# Shaping a minibinder against an anti-sigma factor antagonist

The starting design is a helical minibinder of 85 residues, set against a mostly helical surface of its target, an anti-sigma factor antagonist from Actinomycetes.

Target sequence: MTQPVLTVDQQIHRDGPVVLRVVGELDHHTAPRLTEALDGVPSSATRGLVIDLSGLTYCDSTGITVLVTTYHRAGAVGCPLVLSGLGDDLTRVFHTIGLDQVFTLRPTTDAAVAALRA

Starting binder: PSALARVVRAALRDPELRRVIERAARTERHRRAFARMVREAPGDDVEDLLPYISSFVDRLVAEDPEAEGFNLAFLAIYSQLLRMQ

Modelled complex:
Amino acid sequence: MTQPVLTVDQQIHRDGPVVLRVVGELDHHTAPRLTEALDGVPSSATRGLVIDLSGLTYCDSTGITVLVTTYHRAGAVGCPLVLSGLGDDLTRVFHTIGLDQVFTLRPTTDAAVAALRA
Amino acid sequence: PSALARVVRAALRDPELRRVIERAARTERHRRAFARMVREAPGDDVEDLLPYISSFVDRLVAEDPEAEGFNLAFLAIYSQLLRMQ
């Protein structure tokens, strides 16, 4: 049984960064939709990228792997990346395995945009 | 030893990462798969290691649902690798 499960909406924040708002379930089946959205981020994303995960209802270890892959892709092209809106459980997993030392995490998209301007 | 072998040893010193890795490799078959992943790793560059480990784990989990824990063990090893850069 397959459920329609992940949407990714792109907007340009008024202060310049691109924001990808991720809603739904991020797992092995849905990961390609996030990857495709990342491929679609325009070159005008010169001020950085926020991935807003506040709408995420499920994320397993495969979903986290996609976020790590995104981190490397952003780093390879010099695009600053901030994750916003991680839920308590995912934040705890990030802390347990050390990803909070890798990613910049902020509670809200506005805070993430502010971090990109610093 | 290879960069991946050194990273795994370092990760095993952290009690929480060790627990994640040991939980993934509970059976002899899975311990052997883990050892092979480490032994056959390409070079020392992070950019080469990420796709290698990800592909290895994806194939293992696809063929053996009981290997699901390797996804989290991979992430633990990988986060340690990045912190050692």

Binder helix 5 supplies most of the interface. Its Leu72, Leu75 and Ala76 gather around target Ile97, joined by Leu17 from helix 2. Further along, Ser79 and Arg83 hydrogen-bond to the target's backbone, while Leu82 rests against target Tyr71 and Val102.

All structures and changes in binding here are computed predictions, not laboratory measurements. Each trial swaps binder residues in the running best, initially the starting design.

## Trial 1: p.Glu16Asp

Glu16, on helix 2, only grazes target Thr96. Shortening it to aspartate leaves predicted binding essentially unchanged, and the swap is dropped. Asp16 keeps both the negative charge and the faint contact, which probably explains the tie.

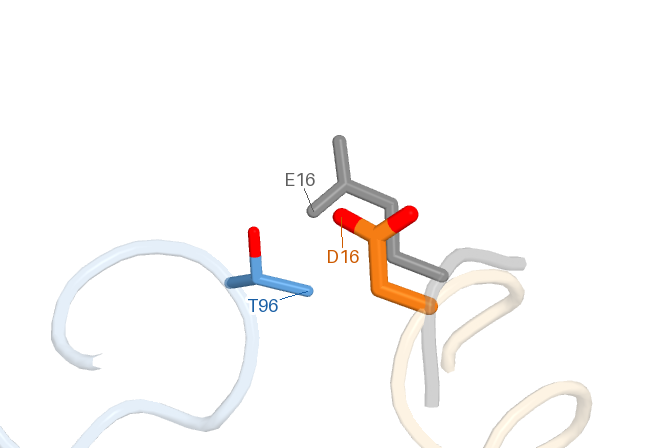
The p.Glu16Asp swap beside target Thr96, with the old side chain gray, the new one orange and the target blue. In every panel, a dashed line is a polar contact in that particular model; the description keeps to bonds found in a majority of the models.

## Trial 2: p.Asn71Thr/p.Ala76Phe

On helix 5, Asn71 brushes target Ser61 and Ala76 sits against target Ile97. The pair brings a predicted loss. No reliable pose emerges; phenylalanine may crowd the space alanine occupies, but either swap could be responsible.

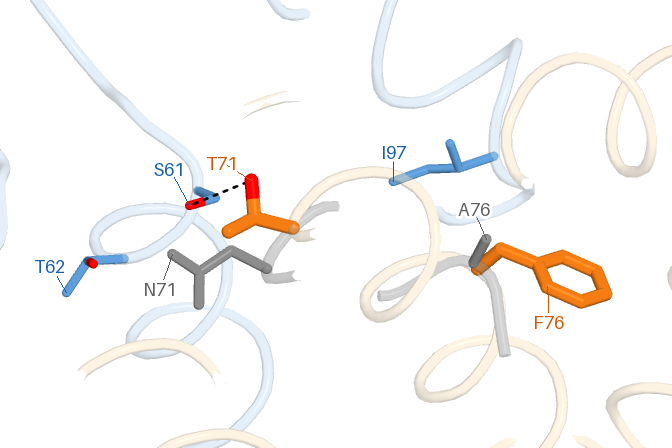
The p.Asn71Thr/p.Ala76Phe swaps with target Ser61, Thr62 and Ile97.

## Trial 3: p.Asn71His/p.Leu75Phe

Asn71 lies at the edge of target Ser61, while Leu75 nestles among target Ser61, Ile64, Thr65 and Ile97. Putting rings at both positions is computed to be unfavorable. The binder cannot be placed with confidence, so contacts offer no explanation.

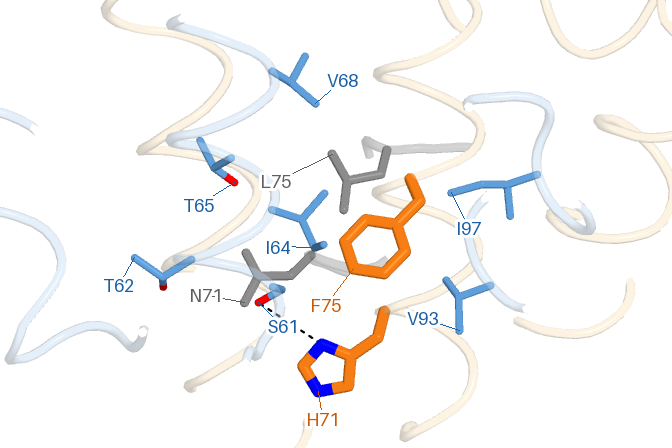
The p.Asn71His/p.Leu75Phe swaps near target Ser61, Ile64, Thr65 and Ile97.

## Trial 4: p.Arg83Asp

Arg83, late in helix 5, hydrogen-bonds to the backbone of target Gly98 and leans on target Gln101. Aspartate is predicted to destabilize the complex. The pose is uncertain, but a short acid would plausibly lack arginine's reach and ability to donate hydrogen bonds.

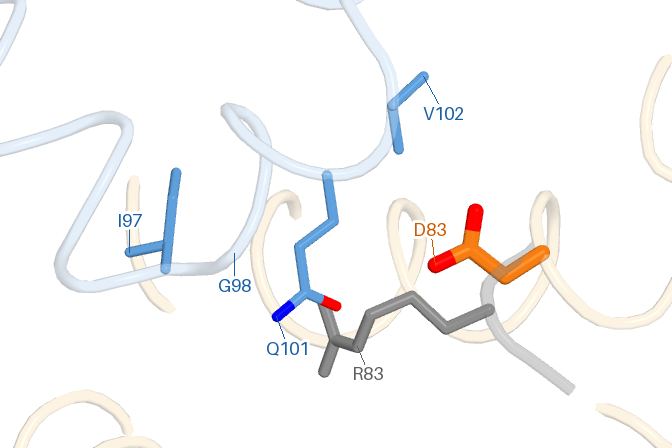
The p.Arg83Asp swap with target Gly98, Gln101 and Val102.

## Trial 5: p.Glu16Arg/p.Asn71His

Glu16 and Asn71 make only glancing contact, with target Thr96 and Ser61 respectively. Together the swaps give a large predicted gain, and this becomes the running best.

Arg16 forms a salt bridge with target Asp100 and a hydrogen bond to the backbone of target His95. Binder His71 settles against target Ser61, and Ser79 adds a bond to the backbone of target Gly98. Replacing a negative charge with a positive one near an aspartate likely helps, though the two swaps' shares cannot be separated.

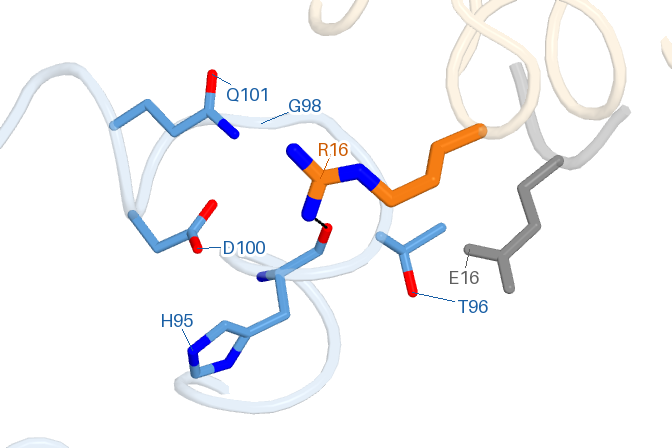
The p.Glu16Arg swap with target His95, Thr96 and Asp100.

## Trial 6: p.Arg16Thr/p.Leu72Phe

Arg16 engages target His95 and Asp100, and Leu72 lies against target Ile97. The modelled interface deteriorates sharply, leaving no dependable pose. Threonine cannot form the salt bridge, which is one likely cost; the bulkier Phe72 may be another.

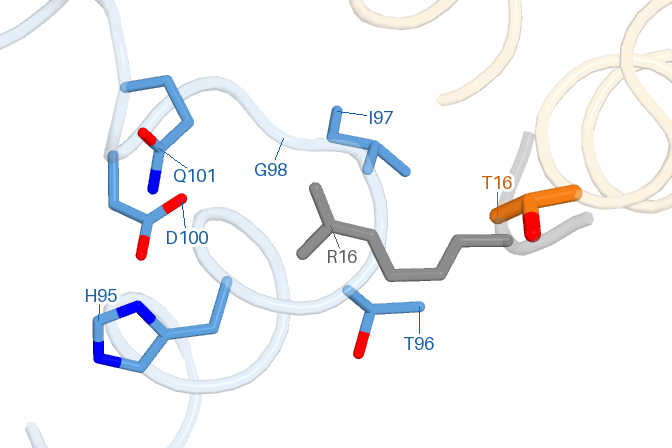
The p.Arg16Thr swap near target His95, Ile97 and Asp100.

## Trial 7: p.Phe74Lys

Phe74, on helix 5, rests its ring on target Thr65. Lysine is predicted to stabilize the complex greatly and is carried forward. Lys74 hydrogen-bonds to that same threonine, suggesting that this hydroxyl-bearing patch suits a long polar donor better than a hydrophobic ring.

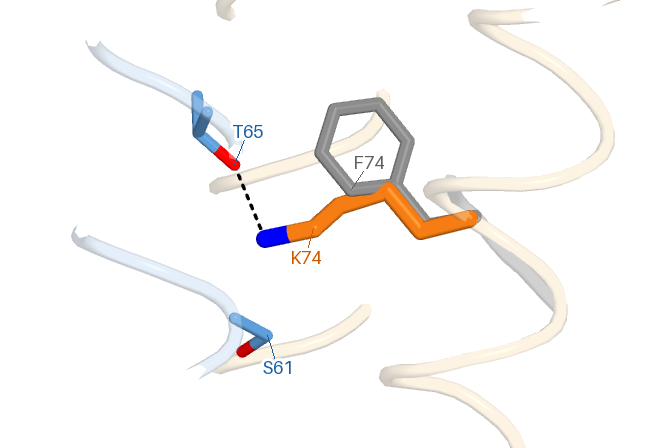
The p.Phe74Lys swap with target Ser61 and Thr65.

## Trial 8: p.Val20Thr/p.Leu75Phe

Val20, on helix 2, skims target Thr96, while Leu75 contacts target Ser61, Ile64 and Ile97. The result is a predicted loss. Thr20 stays peripheral and Phe75 adds target Thr65, but Ser79 rearranges its contacts with target Gly98 and Leu99. The ring may nudge helix 5, although its effect is not isolated.

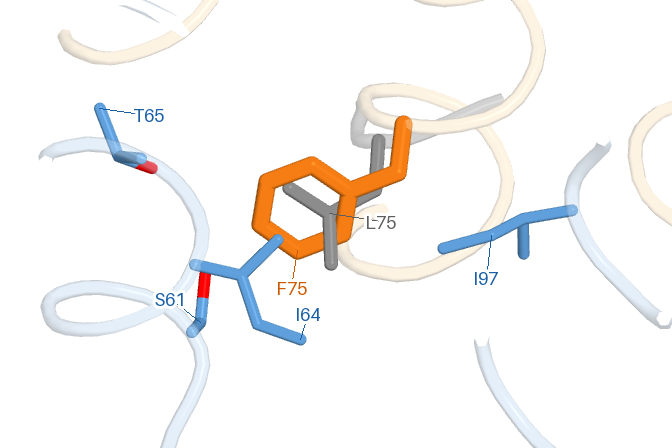
The p.Leu75Phe swap among target Ser61, Ile64, Thr65 and Ile97.

## Trial 9: p.Leu72Tyr/p.Leu82Phe

Leu72 touches target Ile97, and Leu82 fits among target Val68, Tyr71 and Val102. The aromatic pair is computed to be unfavorable. Binder Tyr72 trades target Ile97 for Ser61, while Phe82 additionally reaches target His72. Giving up a hydrophobic partner may outweigh the added contacts.

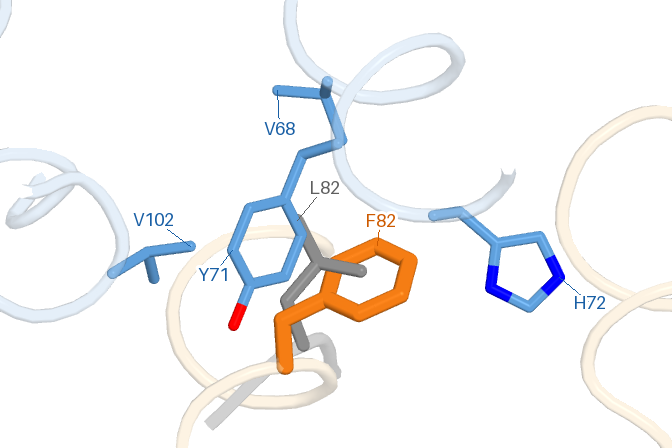
The p.Leu82Phe swap with target Val68, Tyr71, His72 and Val102.

## Trial 10: p.Val20Glu/p.His71Asn

Val20 scarcely meets target Thr96, whereas binder His71 lies against target Ser61. A large predicted loss follows. The binder adopts a different pose, in which Glu20 has no consistent partner and Asn71 just reaches target Ile97. With the whole pose altered, neither swap can be singled out.

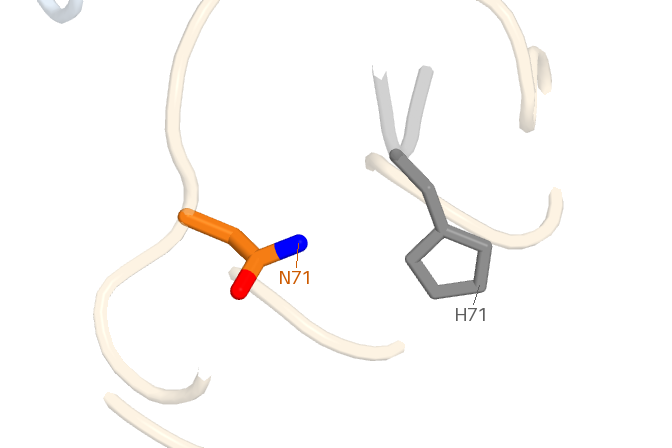
The p.His71Asn swap, with the old binder laid onto the new pose and no target residue close enough to draw.

## Trial 11: p.Val46Ser/p.Leu82Gly

Val46, on helix 4, contacts target His72; Leu82 meets target Val68, Tyr71 and Val102. These swaps are predicted to destabilize the complex severely. No trustworthy pose results. Both remove hydrophobic surface, and glycine may also loosen helix 5.

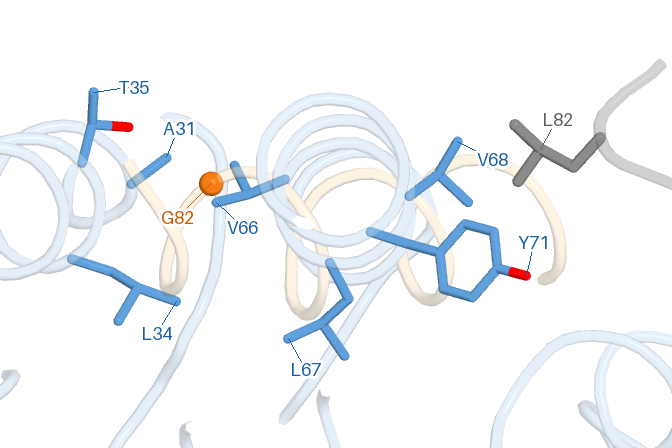
The p.Leu82Gly swap, with the variant laid onto the earlier pose, near target residues including Leu67, Val68 and Tyr71.

## Trial 12: p.Leu75Val

Leu75 sits between target Ser61, Ile64 and Ile97. With valine, the modelled interface deteriorates greatly. Val75 keeps all three neighbors, so the contacts alone do not explain this. The shorter, beta-branched side chain may fill the space less well and suit the helix less.

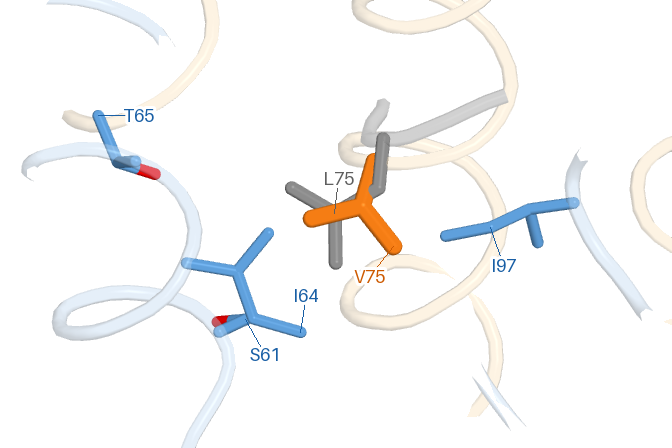
The p.Leu75Val swap with target Ser61, Ile64, Thr65 and Ile97.

## Trial 13: p.Leu72Phe/p.Leu82Ala

Leu72 covers target Ile97, while Leu82 occupies the patch of target Val68, Tyr71 and Val102. Enlarging one and trimming the other is computed to be strongly unfavorable. The pose is unresolved, but crowding at the first site or a gap at the second is plausible.

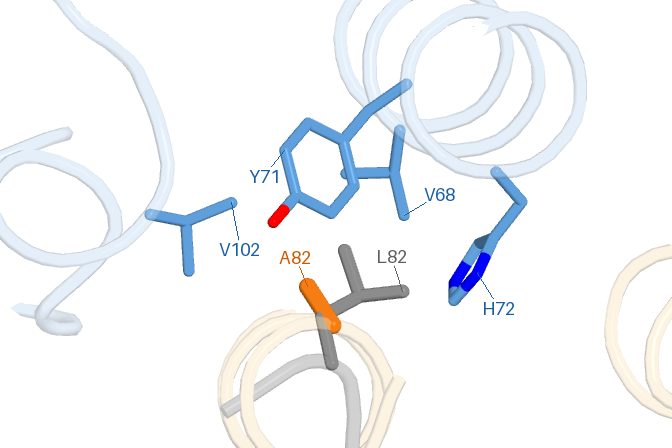
The p.Leu82Ala swap near target Val68, Tyr71 and Val102.

## Trial 14: p.Ser79Val

Ser79 hydrogen-bonds to the backbone of target Ile97 and Gly98 and touches target Leu99. Valine produces a large predicted loss. It presses against target Gly98, Leu99 and Val102 but has no hydroxyl. The extra packing apparently cannot replace the hydrogen bonds of a snugly fitting serine.

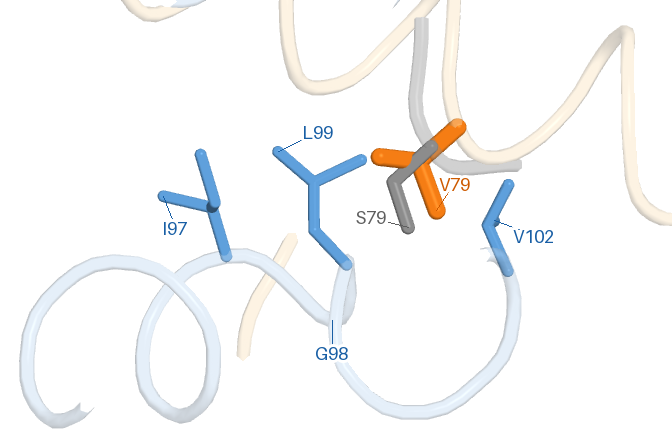
The p.Ser79Val swap with target Ile97, Gly98, Leu99 and Val102.

## Trial 15: p.Lys74Thr

Lys74 donates a hydrogen bond to target Thr65. Threonine here is predicted to destabilize the complex substantially. Thr74 makes no lasting contact with the target, so polarity seems insufficient without lysine's reach or charge.

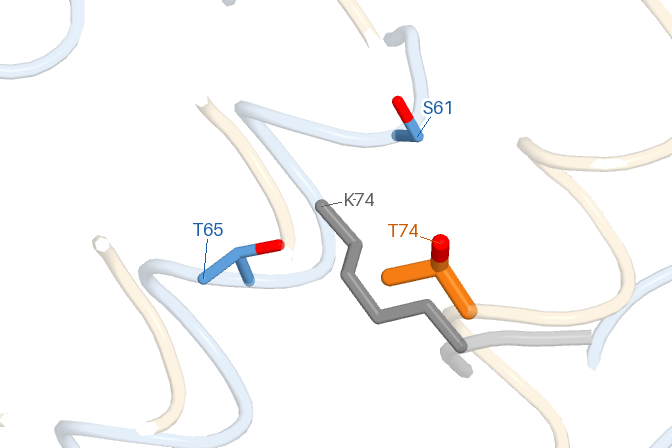
The p.Lys74Thr swap beside target Ser61 and Thr65.

## Trial 16: p.Leu17Gln/p.Tyr78Leu

Leu17 leans on target Ile97, and Tyr78, on helix 5, spans target Thr65 and Val68. The pair is computed to be about neutral and is not kept. Gln17 hydrogen-bonds to the backbone of target Ile97, and Leu78 retains both of tyrosine's partners. Each may be an adequate substitute, or their effects may cancel.

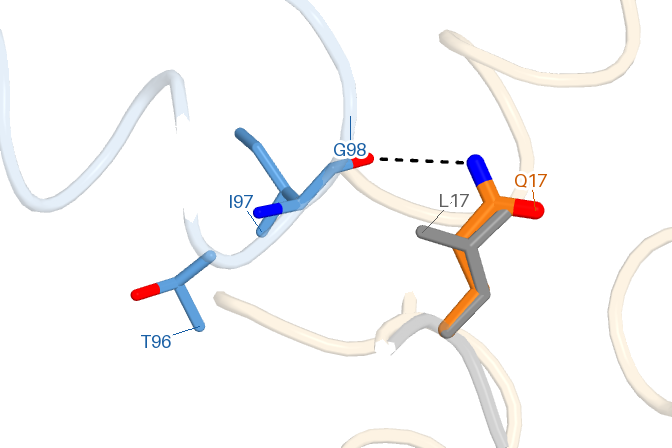
The p.Leu17Gln swap with target Thr96, Ile97 and Gly98.

## Trial 17: p.Ser79Glu

Ser79 tucks its hydroxyl against the target backbone at Ile97 and Gly98. The modelled interface deteriorates steeply with glutamate, and no convincing pose remains. A longer, charged side chain probably cannot fit so near the backbone or reproduce serine's bonds.

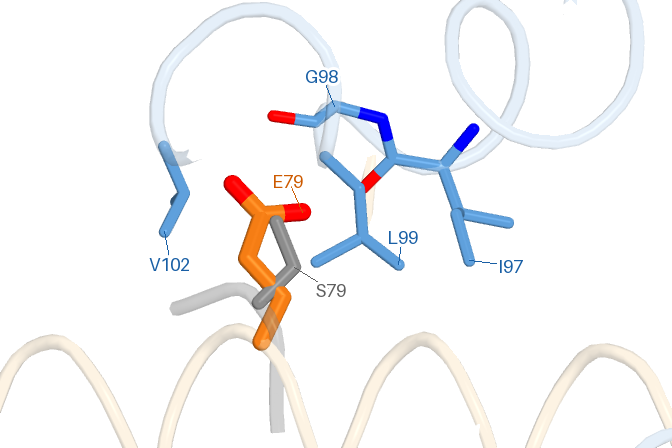
The p.Ser79Glu swap near target Ile97, Gly98 and Leu99.

## Trial 18: p.Val46Ile/p.Leu50Ile

On helix 4, Val46 rests on target His72 and Leu50 hardly reaches target Thr69. The two isoleucines yield a predicted gain and are kept. Ile46 holds the histidine contact, Ile50 sits against target Thr69, and Lys74 moves its hydrogen bond from target Thr65 to Ser61. A closer fit of helix 4 is a likely reason, with credit going to the pair.

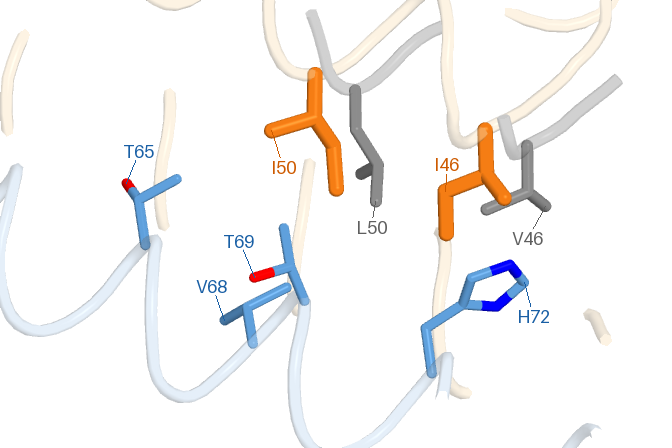
The p.Val46Ile/p.Leu50Ile swaps with target Thr65, Val68, Thr69 and His72.

## The overall best design

The top-ranked variant carries p.Glu16Arg/p.Val46Ile/p.Leu50Ile/p.Asn71His/p.Phe74Lys. Its interface is confidently modelled, with a large predicted gain over the start.

Final binder: PSALARVVRAALRDPRLRRVIERAARTERHRRAFARMVREAPGDDIEDLIPYISSFVDRLVAEDPEAEGFHLAKLAIYSQLLRMQ

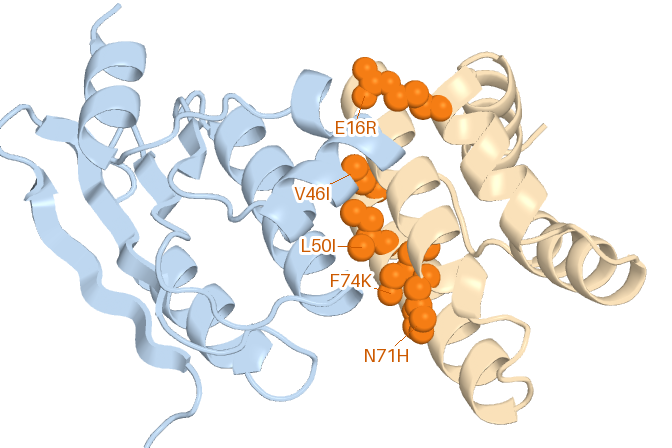
The final complex, with the target pale blue, the binder pale orange and side chains that differ from the start as orange spheres.

## What this target wants

The predictions favor an aliphatic core on binder helix 5: Leu72 and Leu75 against target Ile97, and Leu82 against target Val68, Tyr71 and Val102. Of these, only Leu75 is tested alone. Isoleucines at binder positions 46 and 50 extend the packing over target His72 and Thr69.

Around that core, they favor polar side chains of suitable length: a small serine at 79 for the target backbone, a long lysine at 74 for target Ser61 or Thr65, and arginine over aspartate at 83. Binder Arg16, facing target Asp100, and binder His71, on target Ser61, are favored as a pair. Positions 17 and 78 appear more forgiving.

The predictions argue against shortening Leu75 or Lys74 and against valine or glutamate at 79. Aromatic rings at 72, 75 or 82 and tiny residues at 82 also accompany predicted losses, though always alongside another swap.